# An antibody Fv against a Bacillus glutaredoxin family protein

The starting design is an antibody Fv that sits across several loops and two helical patches of its target, a glutaredoxin family protein from Bacillus. Every structure and binding outcome here is computed from a model of the interface, not measured.

Target sequence: MNKQITLYGHNGCSFCVKAKKWFEENRIDYINKDVTDEHARKEFEAYNADGIPLFVIKDNDKQTEEKIIGFTTTKLVEALSK

Starting design: VH: QVQLQESGPGLVKPSETLSLTCTVSGFSLSSYDLHWVRQAPGKGLEWLGVIIPGGLTLYNTPFTSRLTISVDTSKNQFSLKLSSVTAADTAVYYCARGEDPDLYHWGQGTLVTVSS VL: EIVLTQSPDFQSVTPKEKVTITCRASQSIDDGLHWYQQKPDQSPKLLIKHATTLVSGIPSRFSGSGSGTDFTLTINSLEAEDAATYYCQQFFLRPYTFGQGTKLEIK

Predicted structure:
Amino acid sequence: MNKQITLYGHNGCSFCVKAKKWFEENRIDYINKDVTDEHARKEFEAYNADGIPLFVIKDNDKQTEEKIIGFTTTKLVEALSK
Amino acid sequence: QVQLQESGPGLVKPSETLSLTCTVSGFSLSSYDLHWVRQAPGKGLEWLGVIIPGGLTLYNTPFTSRLTISVDTSKNQFSLKLSSVTAADTAVYYCARGEDPDLYHWGQGTLVTVSS
Amino acid sequence: EIVLTQSPDFQSVTPKEKVTITCRASQSIDDGLHWYQQKPDQSPKLLIKHATTLVSGIPSRFSGSGSGTDFTLTINSLEAEDAATYYCQQFFLRPYTFGQGTKLEIK
Repeated sequence: MNKQITLYGHNGCSFCVKAKKWFEENRIDYINKDVTDEHARKEFEAYNADGIPLFVIKDNDKQTEEKIIGFTTTKLVEALSK
Repeated sequence: QVQLQESGPGLVKPSETLSLTCTVSGFSLSSYDLHWVRQAPGKGLEWLGVIIPGGLTLYNTPFTSRLTISVDTSKNQFSLKLSSVTAADTAVYYCARGEDPDLYHWGQGTLVTVSS
Repeated sequence: EIVLTQSPDFQSVTPKEKVTITCRASQSIDDGLHWYQQKPDQSPKLLIKHATTLVSGIPSRFSGSGSGTDFTLTINSLEAEDAATYYCQQFFLRPYTFGQGTKLEIK
């Protein structure tokens, strides 16, 4: 897969947990960044996003980056299909 | 047993900073999401923001420039500061602990009046 | 911002009757909705989490249903102690928002 998916969230976030389960059930590789950790928190804050879960999807072939705030499978499927 | 108690001045002048403290017992502040919610007299509930373990804060959009939530684990306290207040900020202020995203335990609330 | 609209704004009810309160979201929020009860001069109390899950310690006469945009809180056999204002709250997306409230009174 030429797309790299990073999830910023934490286990106390219900929709973050839902997203992790959805990725695992569909065998979609992703990088988990737990925002309770200082390093991941600073990365998340640099995106200036309104909340969690935050998905950052990098397309290495197209050199593009898309940010999705909130867990919606429709938006994730669309982003991964581009 | 889990307890949360708001404290702070009941009267704040316009343009000043509203400052409240929530004192907790029965749980570790470093393990839970900590919320502030307010309710203007006769009105509904308004979520202000949250601080999560590790220090990340998330604020409701209208309050992003005026609101600060912080934690002092040594005192078992977390705090709210709301700058540049107006009469529209008159409300009962609640602190709450979530077992994210559930606001299971609430303080009793404290009324803050913004008046000249 | 996700707007939650409750219906009705108030309702006067006889004990033992069934009460239905609705909450409509301005966009789909999946099951990302909670129901709270607030009695006069008290803090809110969580009743139903994730639209349908009864919180431990809440009487079984309370139940929640719905998903997406349309949600319902039901009190099957109203007790006098259920006189309160009820709020729905979404946690699907920041900022979190509450419905305007539904006040229940006992006849």

Binder residues carry the prefix H: for the heavy chain or L: for the light chain, and target residues have no prefix. Numbering is sequential along each chain.

In CDR-H2, H:Ile52 rests against His10, H:Leu56 lies among Val35, Arg41, Phe44 and Glu45, and H:Leu58 meets Phe44 and Gly51. The light chain surrounds Phe15 with L:Asp30, L:Phe91 and L:Phe92, while L:Asp30 and L:Asp31 form salt bridges with Lys18. Further along CDR-L3, L:Leu93 touches Ile69 and L:Arg94 hydrogen-bonds to the backbone of Asp50.

Each variant is made from, and compared with, the best design so far, called the template.

## The light-chain loops and CDR-H2

Does L:Gly32→Ile + L:Phe91→Gln raise predicted binding?

It doesn't; it lowers it sharply. In the template, L:Gly32 grazes Phe15 and L:Phe91 packs against it. The variant cannot be placed reliably on the target, so its contacts are unknown. Crowding at L:32 or added polarity beside the aromatic ring could be responsible.

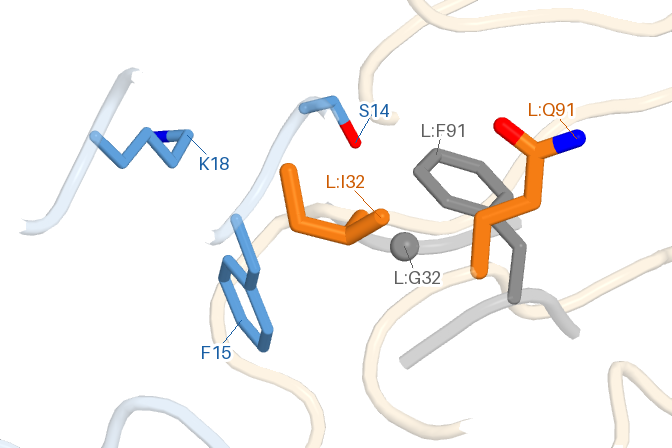
L:Gly32→Ile + L:Phe91→Gln near Ser14, Phe15 and Lys18, with old side chains gray, new ones orange and target residues blue. Here and below, any dashes link polar atoms that lie close in one sampled model; the text follows the consensus of the predictions, so the two can differ.

What does L:Ile29→Tyr do to modelled affinity?

It lowers it. The isoleucine only brushes Phe15, and the tyrosine makes no stable contact with the target. So small a contact explains little; the larger ring may instead disturb the shape of CDR-L1.

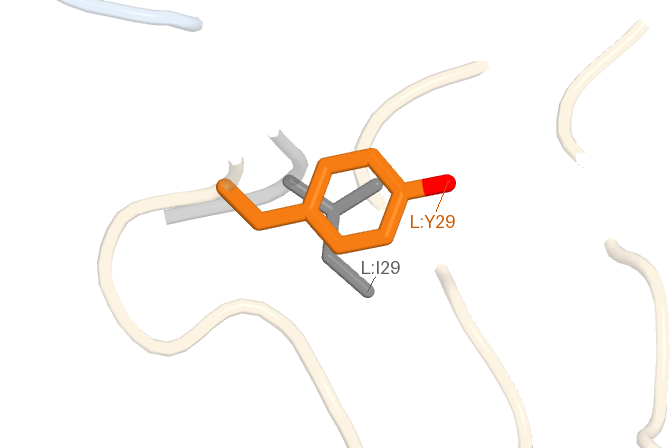
L:Ile29→Tyr, with the old binder laid onto the new pose and no target residue close enough to draw.

Would you agree that H:Gly54→Leu + L:Gly32→Asp + L:Phe92→His gives a better predicted binder than the template?

Disagree; it is predicted to bind far worse. The template uses the H:Gly54 backbone to hydrogen-bond to Arg41, holds L:Gly32 at the edge of Phe15, and sets L:Phe92 against Phe15 and Phe71. No dependable arrangement emerges for the variant, and the loss cannot be assigned to one change.

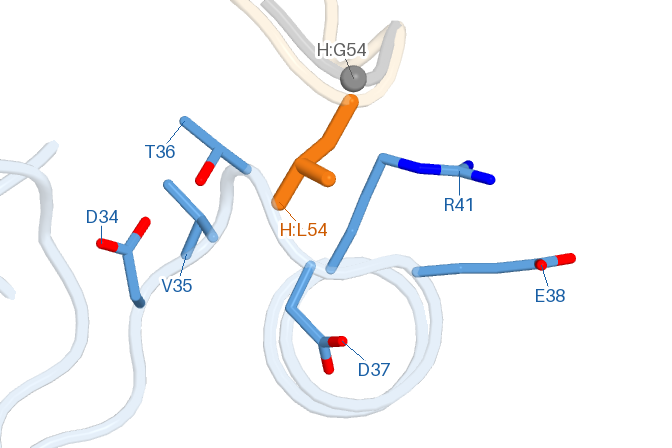
H:Gly54→Leu near Val35, Thr36 and Arg41, with the variant laid onto the template's pose.

Does L:Asp31→Val + L:Arg94→Asn leave computed binding unchanged?

Yes, roughly, and the template stays. Valine gives up the salt bridge to Lys18 and only skims that residue and Phe15. At L:94, the contacts with Asp50 give way to a backbone-to-backbone hydrogen bond with Ile52. The effects may cancel, or both may be small.

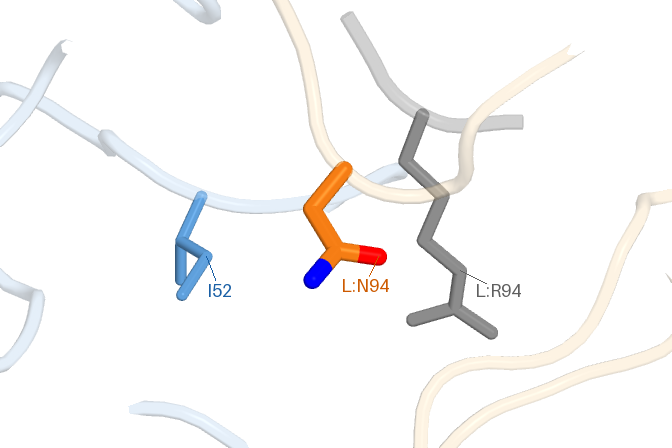
L:Arg94→Asn beside target Ile52, with the old binder laid onto the new pose.

What verdict would you give H:Ile52→Met + L:Asp30→Gly + L:Arg94→Ala?

Unfavourable; predicted binding falls steeply. These changes alter the residue resting on His10 and strip away side chains that engage Phe15, Lys18 and Asp50. The variant's position is uncertain, plausibly because several separate footholds are disturbed at once.

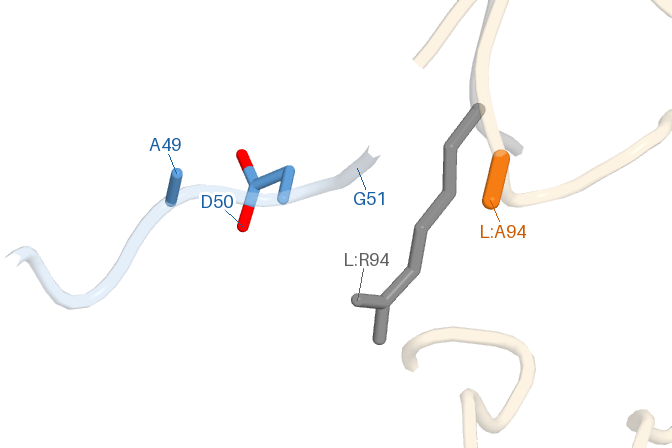
L:Arg94→Ala near Ala49, Asp50 and Gly51.

## Around CDR-L3, the Asp50 loop and Ile69

Can you say whether H:Asp33→Asn + L:Arg94→Lys raises binding?

It doesn't; predicted binding is about flat, and neither change is kept. H:Asp33 has only glancing contact with His10 and Gly12, whereas asparagine hydrogen-bonds to the Gly12 backbone. Lysine loses arginine's bond to Asp50 and lies loosely near Cys13 and Asp50 to Ile52. The gained bond may offset the lost one.

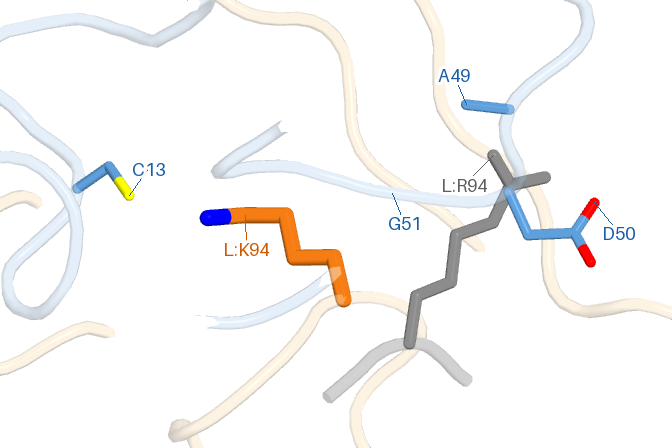
L:Arg94→Lys near Cys13, Ala49, Asp50 and Gly51.

What does L:Leu93→Asp do to the binder's expected affinity?

It lowers it. Leucine lies against Ile69, while aspartate finds no lasting partner. A short, charged side chain is probably a poor match for this hydrophobic strand residue.

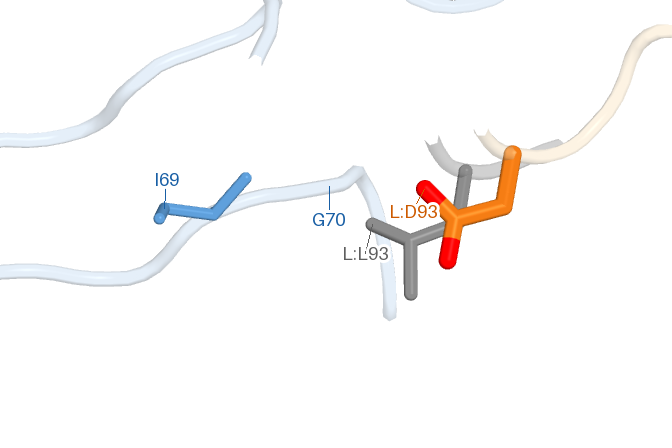
L:Leu93→Asp beside Ile69 and Gly70.

Suppose H:Leu58→Phe + L:Phe91→Ile + L:Arg94→Lys is claimed to beat the template. Do you agree?

Agree; it is predicted to bind better and becomes the template. H:Phe58 keeps Phe44 and Gly51 and also reaches Ile52, while L:Ile91 still meets Phe15. L:Lys94 leaves Asp50 to hydrogen-bond with His10 and the Gly12 backbone, and it both packs against Ile52 and bonds to it backbone to backbone.

The same lysine makes only faint contacts when paired with H:Asn33, so its role appears to depend on its neighbours. No single change can take the credit.

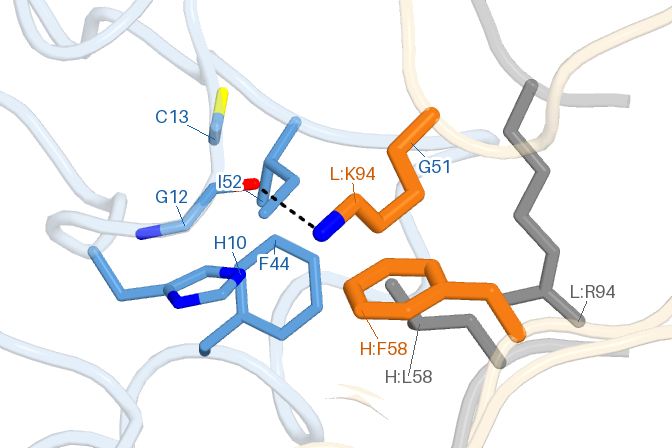
L:Arg94→Lys + H:Leu58→Phe among His10, Gly12, Phe44 and Ile52, with the old binder laid onto the new pose.

Does L:Leu93→Ile leave binding unchanged?

No, predicted binding goes up, and the change is carried forward. In this template leucine touches Gly51, Ile52 and Ile69; isoleucine touches Ile69 and Gly70. Branching nearer the backbone may fit this surface better, though the contacts alone do not explain the gain.

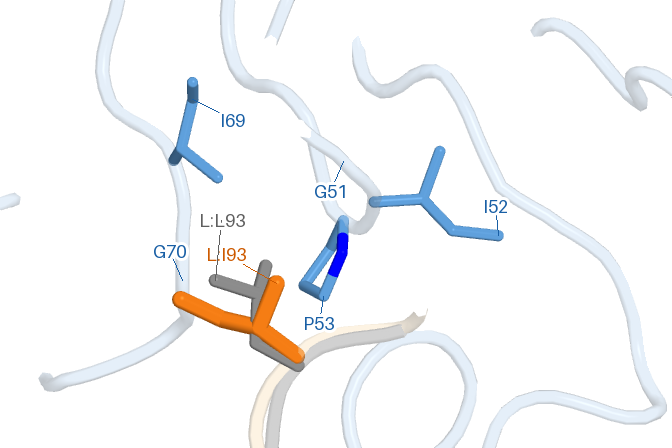
L:Leu93→Ile among Gly51, Ile52, Ile69 and Gly70.

How would you judge L:Asp30→Ser + L:Phe92→Gln + L:Ile93→Tyr?

Unfavourably; computed binding drops a long way. In the template, L:Asp30 engages Phe15 and Lys18, L:Phe92 covers Phe15 and Gly70 to Thr72, and L:Ile93 meets Ile69 and Gly70. The variant yields no trustworthy complex. Losing the aromatic ring at L:92 is one plausible cause, but the other changes may matter as much.

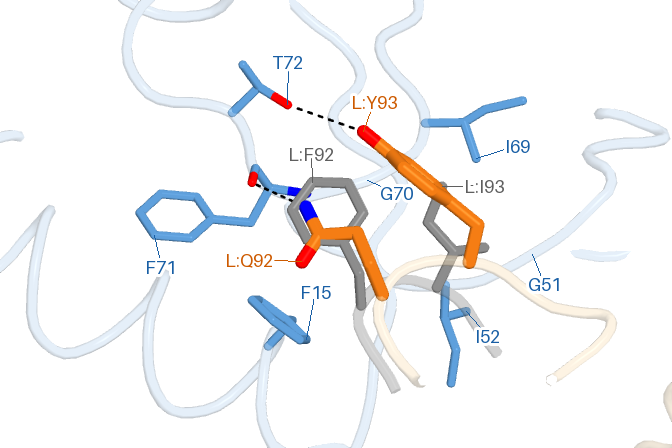
L:Phe92→Gln + L:Ile93→Tyr near Phe15, Ile69, Gly70 and Phe71.

Does H:Pro53→Ala + L:His50→Thr + L:Ile93→Met raise modelled binding?

It doesn't; it lowers it greatly. Alanine keeps proline's contact with Thr36, threonine loses a faint touch on Ser14, and methionine retains Ile69 but not Gly70. These modest differences do not account for so large a fall. Extra flexibility from replacing proline and isoleucine may contribute.

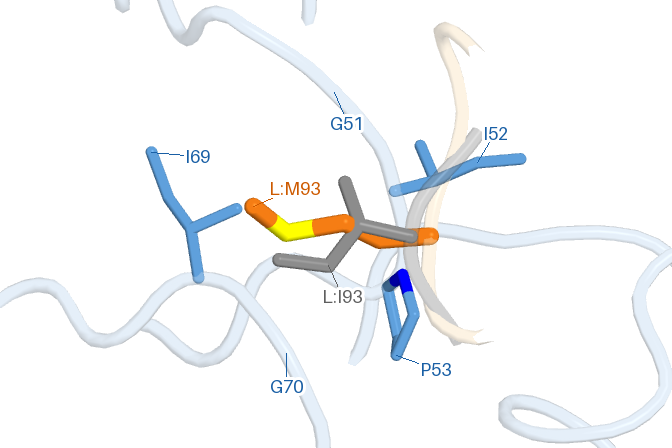
L:Ile93→Met among Gly51, Ile52, Ile69 and Gly70.

## CDR-H2 and neighbouring CDR-L3

What does H:Pro53→His + H:Leu56→Tyr do to predicted affinity?

It lowers it substantially. Histidine loses the Thr36 contact. Tyrosine keeps Val35 and Arg41 and picks up Thr36, but leaves Phe44 and Glu45. Elsewhere, H:Phe58 loses Gly51, L:Ile93 loses Gly70, and the salt bridge from L:Asp30 to Lys18 breaks. Such scattered losses suggest that the larger rings shift the whole Fv.

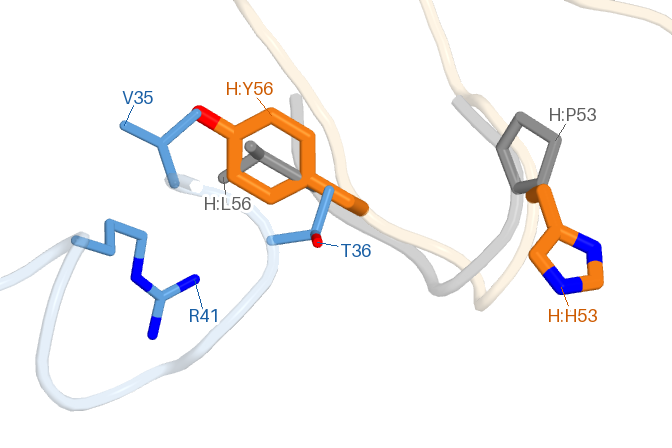
H:Leu56→Tyr + H:Pro53→His near Val35, Thr36 and Arg41, with the old binder laid onto the new pose.

Would you accept the claim that L:Ile93→Arg improves on the template?

No; predicted binding is about equal, and isoleucine stays. Arginine trades packing against Ile69 and Gly70 for a hydrogen bond to the Asp50 backbone. This position seems able to carry a charge when the side chain can reach another partner.

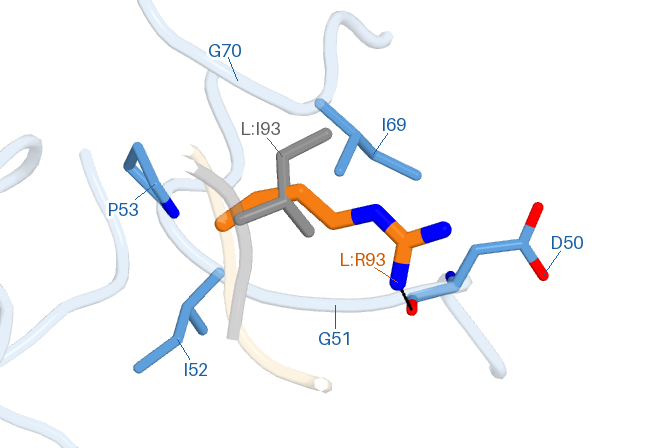
L:Ile93→Arg near Asp50, Ile69 and Gly70.

Does H:Phe58→Asn + L:Pro95→Gly leave binding where it was?

No, expected binding goes far down. H:Phe58 spans Phe44, Gly51 and Ile52, while L:Pro95 just reaches Asp50 and Gly51. How the variant would sit is unresolved. Asparagine offers much less nonpolar surface and glycine may loosen CDR-L3, so either could contribute.

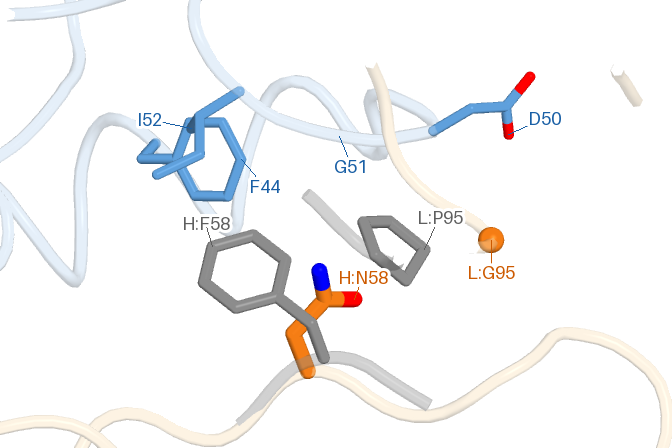
H:Phe58→Asn + L:Pro95→Gly near Phe44, Asp50, Gly51 and Ile52, with the variant laid onto the template's pose.

What verdict does H:Ile52→Leu earn?

Neutral; modelled binding is essentially flat, and the template stands. Both side chains rest against His10, and their matching size and hydrophobicity probably let them do the same job.

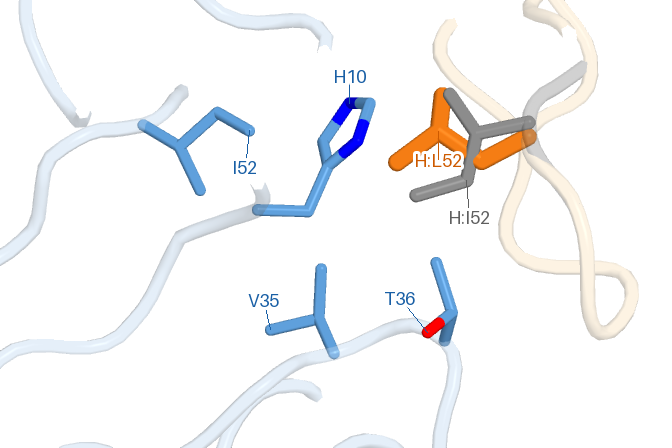
H:Ile52→Leu near target His10, Val35, Thr36 and Ile52.

## The Arg41 and Phe15 sides of the site

Can you say whether H:Gly54→Tyr + L:His50→Asp raises binding?

It doesn't; predicted binding is much weaker. In this template H:Gly54 only brushes Thr36 and Arg41, whereas tyrosine packs against Thr36 and makes a backbone hydrogen bond to Arg41. However, L:Asp50 lacks histidine's slight contact with Ser14, and L:Asp30 loses its salt bridge to Lys18. The contacts leave the size of the drop unexplained, but show that a local gain need not help the whole interface.

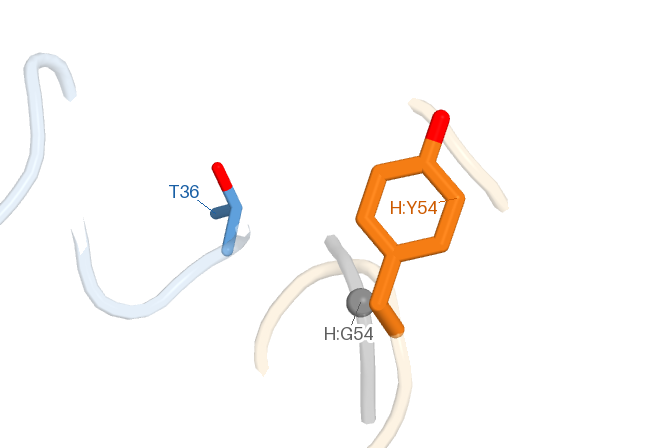
H:Gly54→Tyr beside Thr36.

What does L:Gly32→Phe do to computed affinity?

It lowers it severely. Glycine sits at the margin of Phe15, and with phenylalanine there the Fv finds no convincing fit. Because this change comes alone, it is the clearest sign that L:32 may lack room for a side chain. That reading also fits the variants carrying isoleucine or aspartate there.

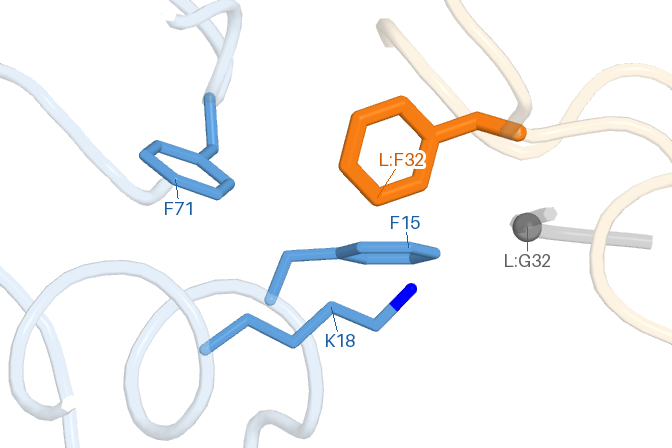
L:Gly32→Phe near Phe15, Lys18 and Phe71.

Do you agree or disagree that L:Asp30→Gln + L:Lys94→Ser makes a better binder than the template?

Agree; it is predicted to bind better, and both changes are kept. Glutamine stays against Phe15 and exchanges the Lys18 salt bridge for a hydrogen bond to the Phe71 backbone. Serine gives up lysine's contacts with His10, Gly12 and Ile52 and bonds to the Asp50 backbone.

Around them, H:Asp33 gains a hydrogen bond to His10, H:Phe58 reaches Asp50, and L:Ile93 swaps Gly70 for Gly51, while L:Phe92 lets go of Gly70 and Thr72. The benefit may come from this wider resettling, and neither change can be credited alone.

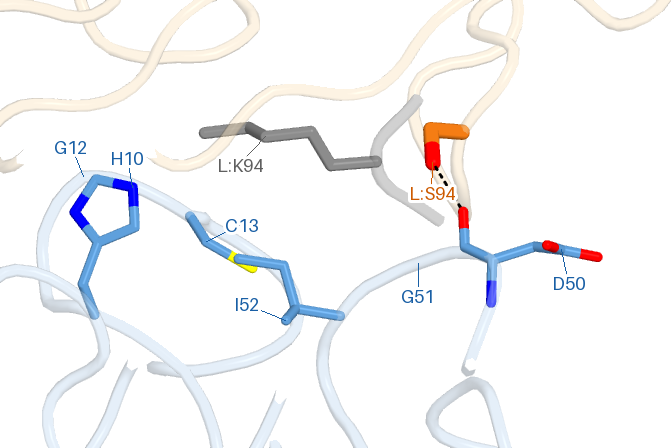
L:Lys94→Ser among His10, Gly12, Asp50 and Ile52.

## What this target wants from a binder

The best design carries H:Leu58→Phe + L:Asp30→Gln + L:Phe91→Ile + L:Leu93→Ile + L:Arg94→Ser. It is predicted to bind far better than the start, and its interface is modelled with confidence.

Final design: VH: QVQLQESGPGLVKPSETLSLTCTVSGFSLSSYDLHWVRQAPGKGLEWLGVIIPGGLTFYNTPFTSRLTISVDTSKNQFSLKLSSVTAADTAVYYCARGEDPDLYHWGQGTLVTVSS VL: EIVLTQSPDFQSVTPKEKVTITCRASQSIQDGLHWYQQKPDQSPKLLIKHATTLVSGIPSRFSGSGSGTDFTLTINSLEAEDAATYYCQQIFISPYTFGQGTKLEIK

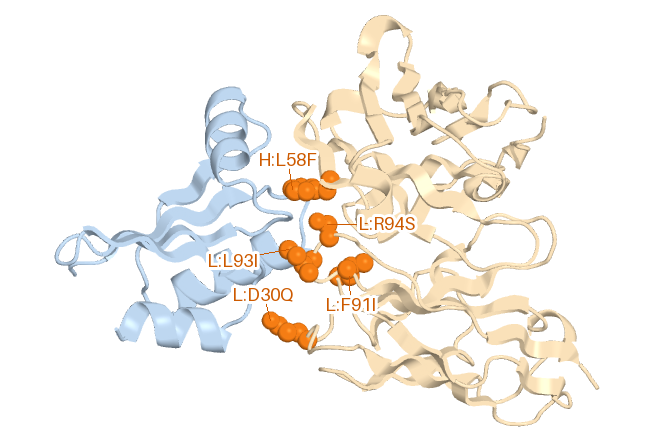
The whole final complex, with the target pale blue, the binder pale orange and side chains that differ from the start as orange spheres.

The predictions favour nonpolar cover over two aromatic patches. Around Phe15, that means a hydrophobic L:Ile91 and an aromatic L:Phe92 that also reaches Phe71, with glycine kept at L:32. Around Phe44, it means H:Leu56 along the helix and H:Phe58 extending to the loop from Asp50 to Ile52. Isoleucine and leucine serve about equally at H:52, against His10. At L:93, isoleucine is favoured over leucine against Ile69, and arginine does about as well as isoleucine through a different contact.

The favoured polar contacts join L:Gln30 and L:Ser94 to the target backbone, H:Asp33 to His10, the H:Gly54 backbone to Arg41, and L:Asp31 to Lys18. Position L:94 accepts several polar residues depending on its neighbours, and neither it nor L:30 needs a charge.

The predictions argue most directly against bulk at L:32, tyrosine at L:29 and aspartate at L:93. With less certainty, because the changes come in groups, they also discourage large rings at H:53, H:54 and H:56, polar replacements at H:58, L:91 and L:92, and removal of the prolines at H:53 and L:95.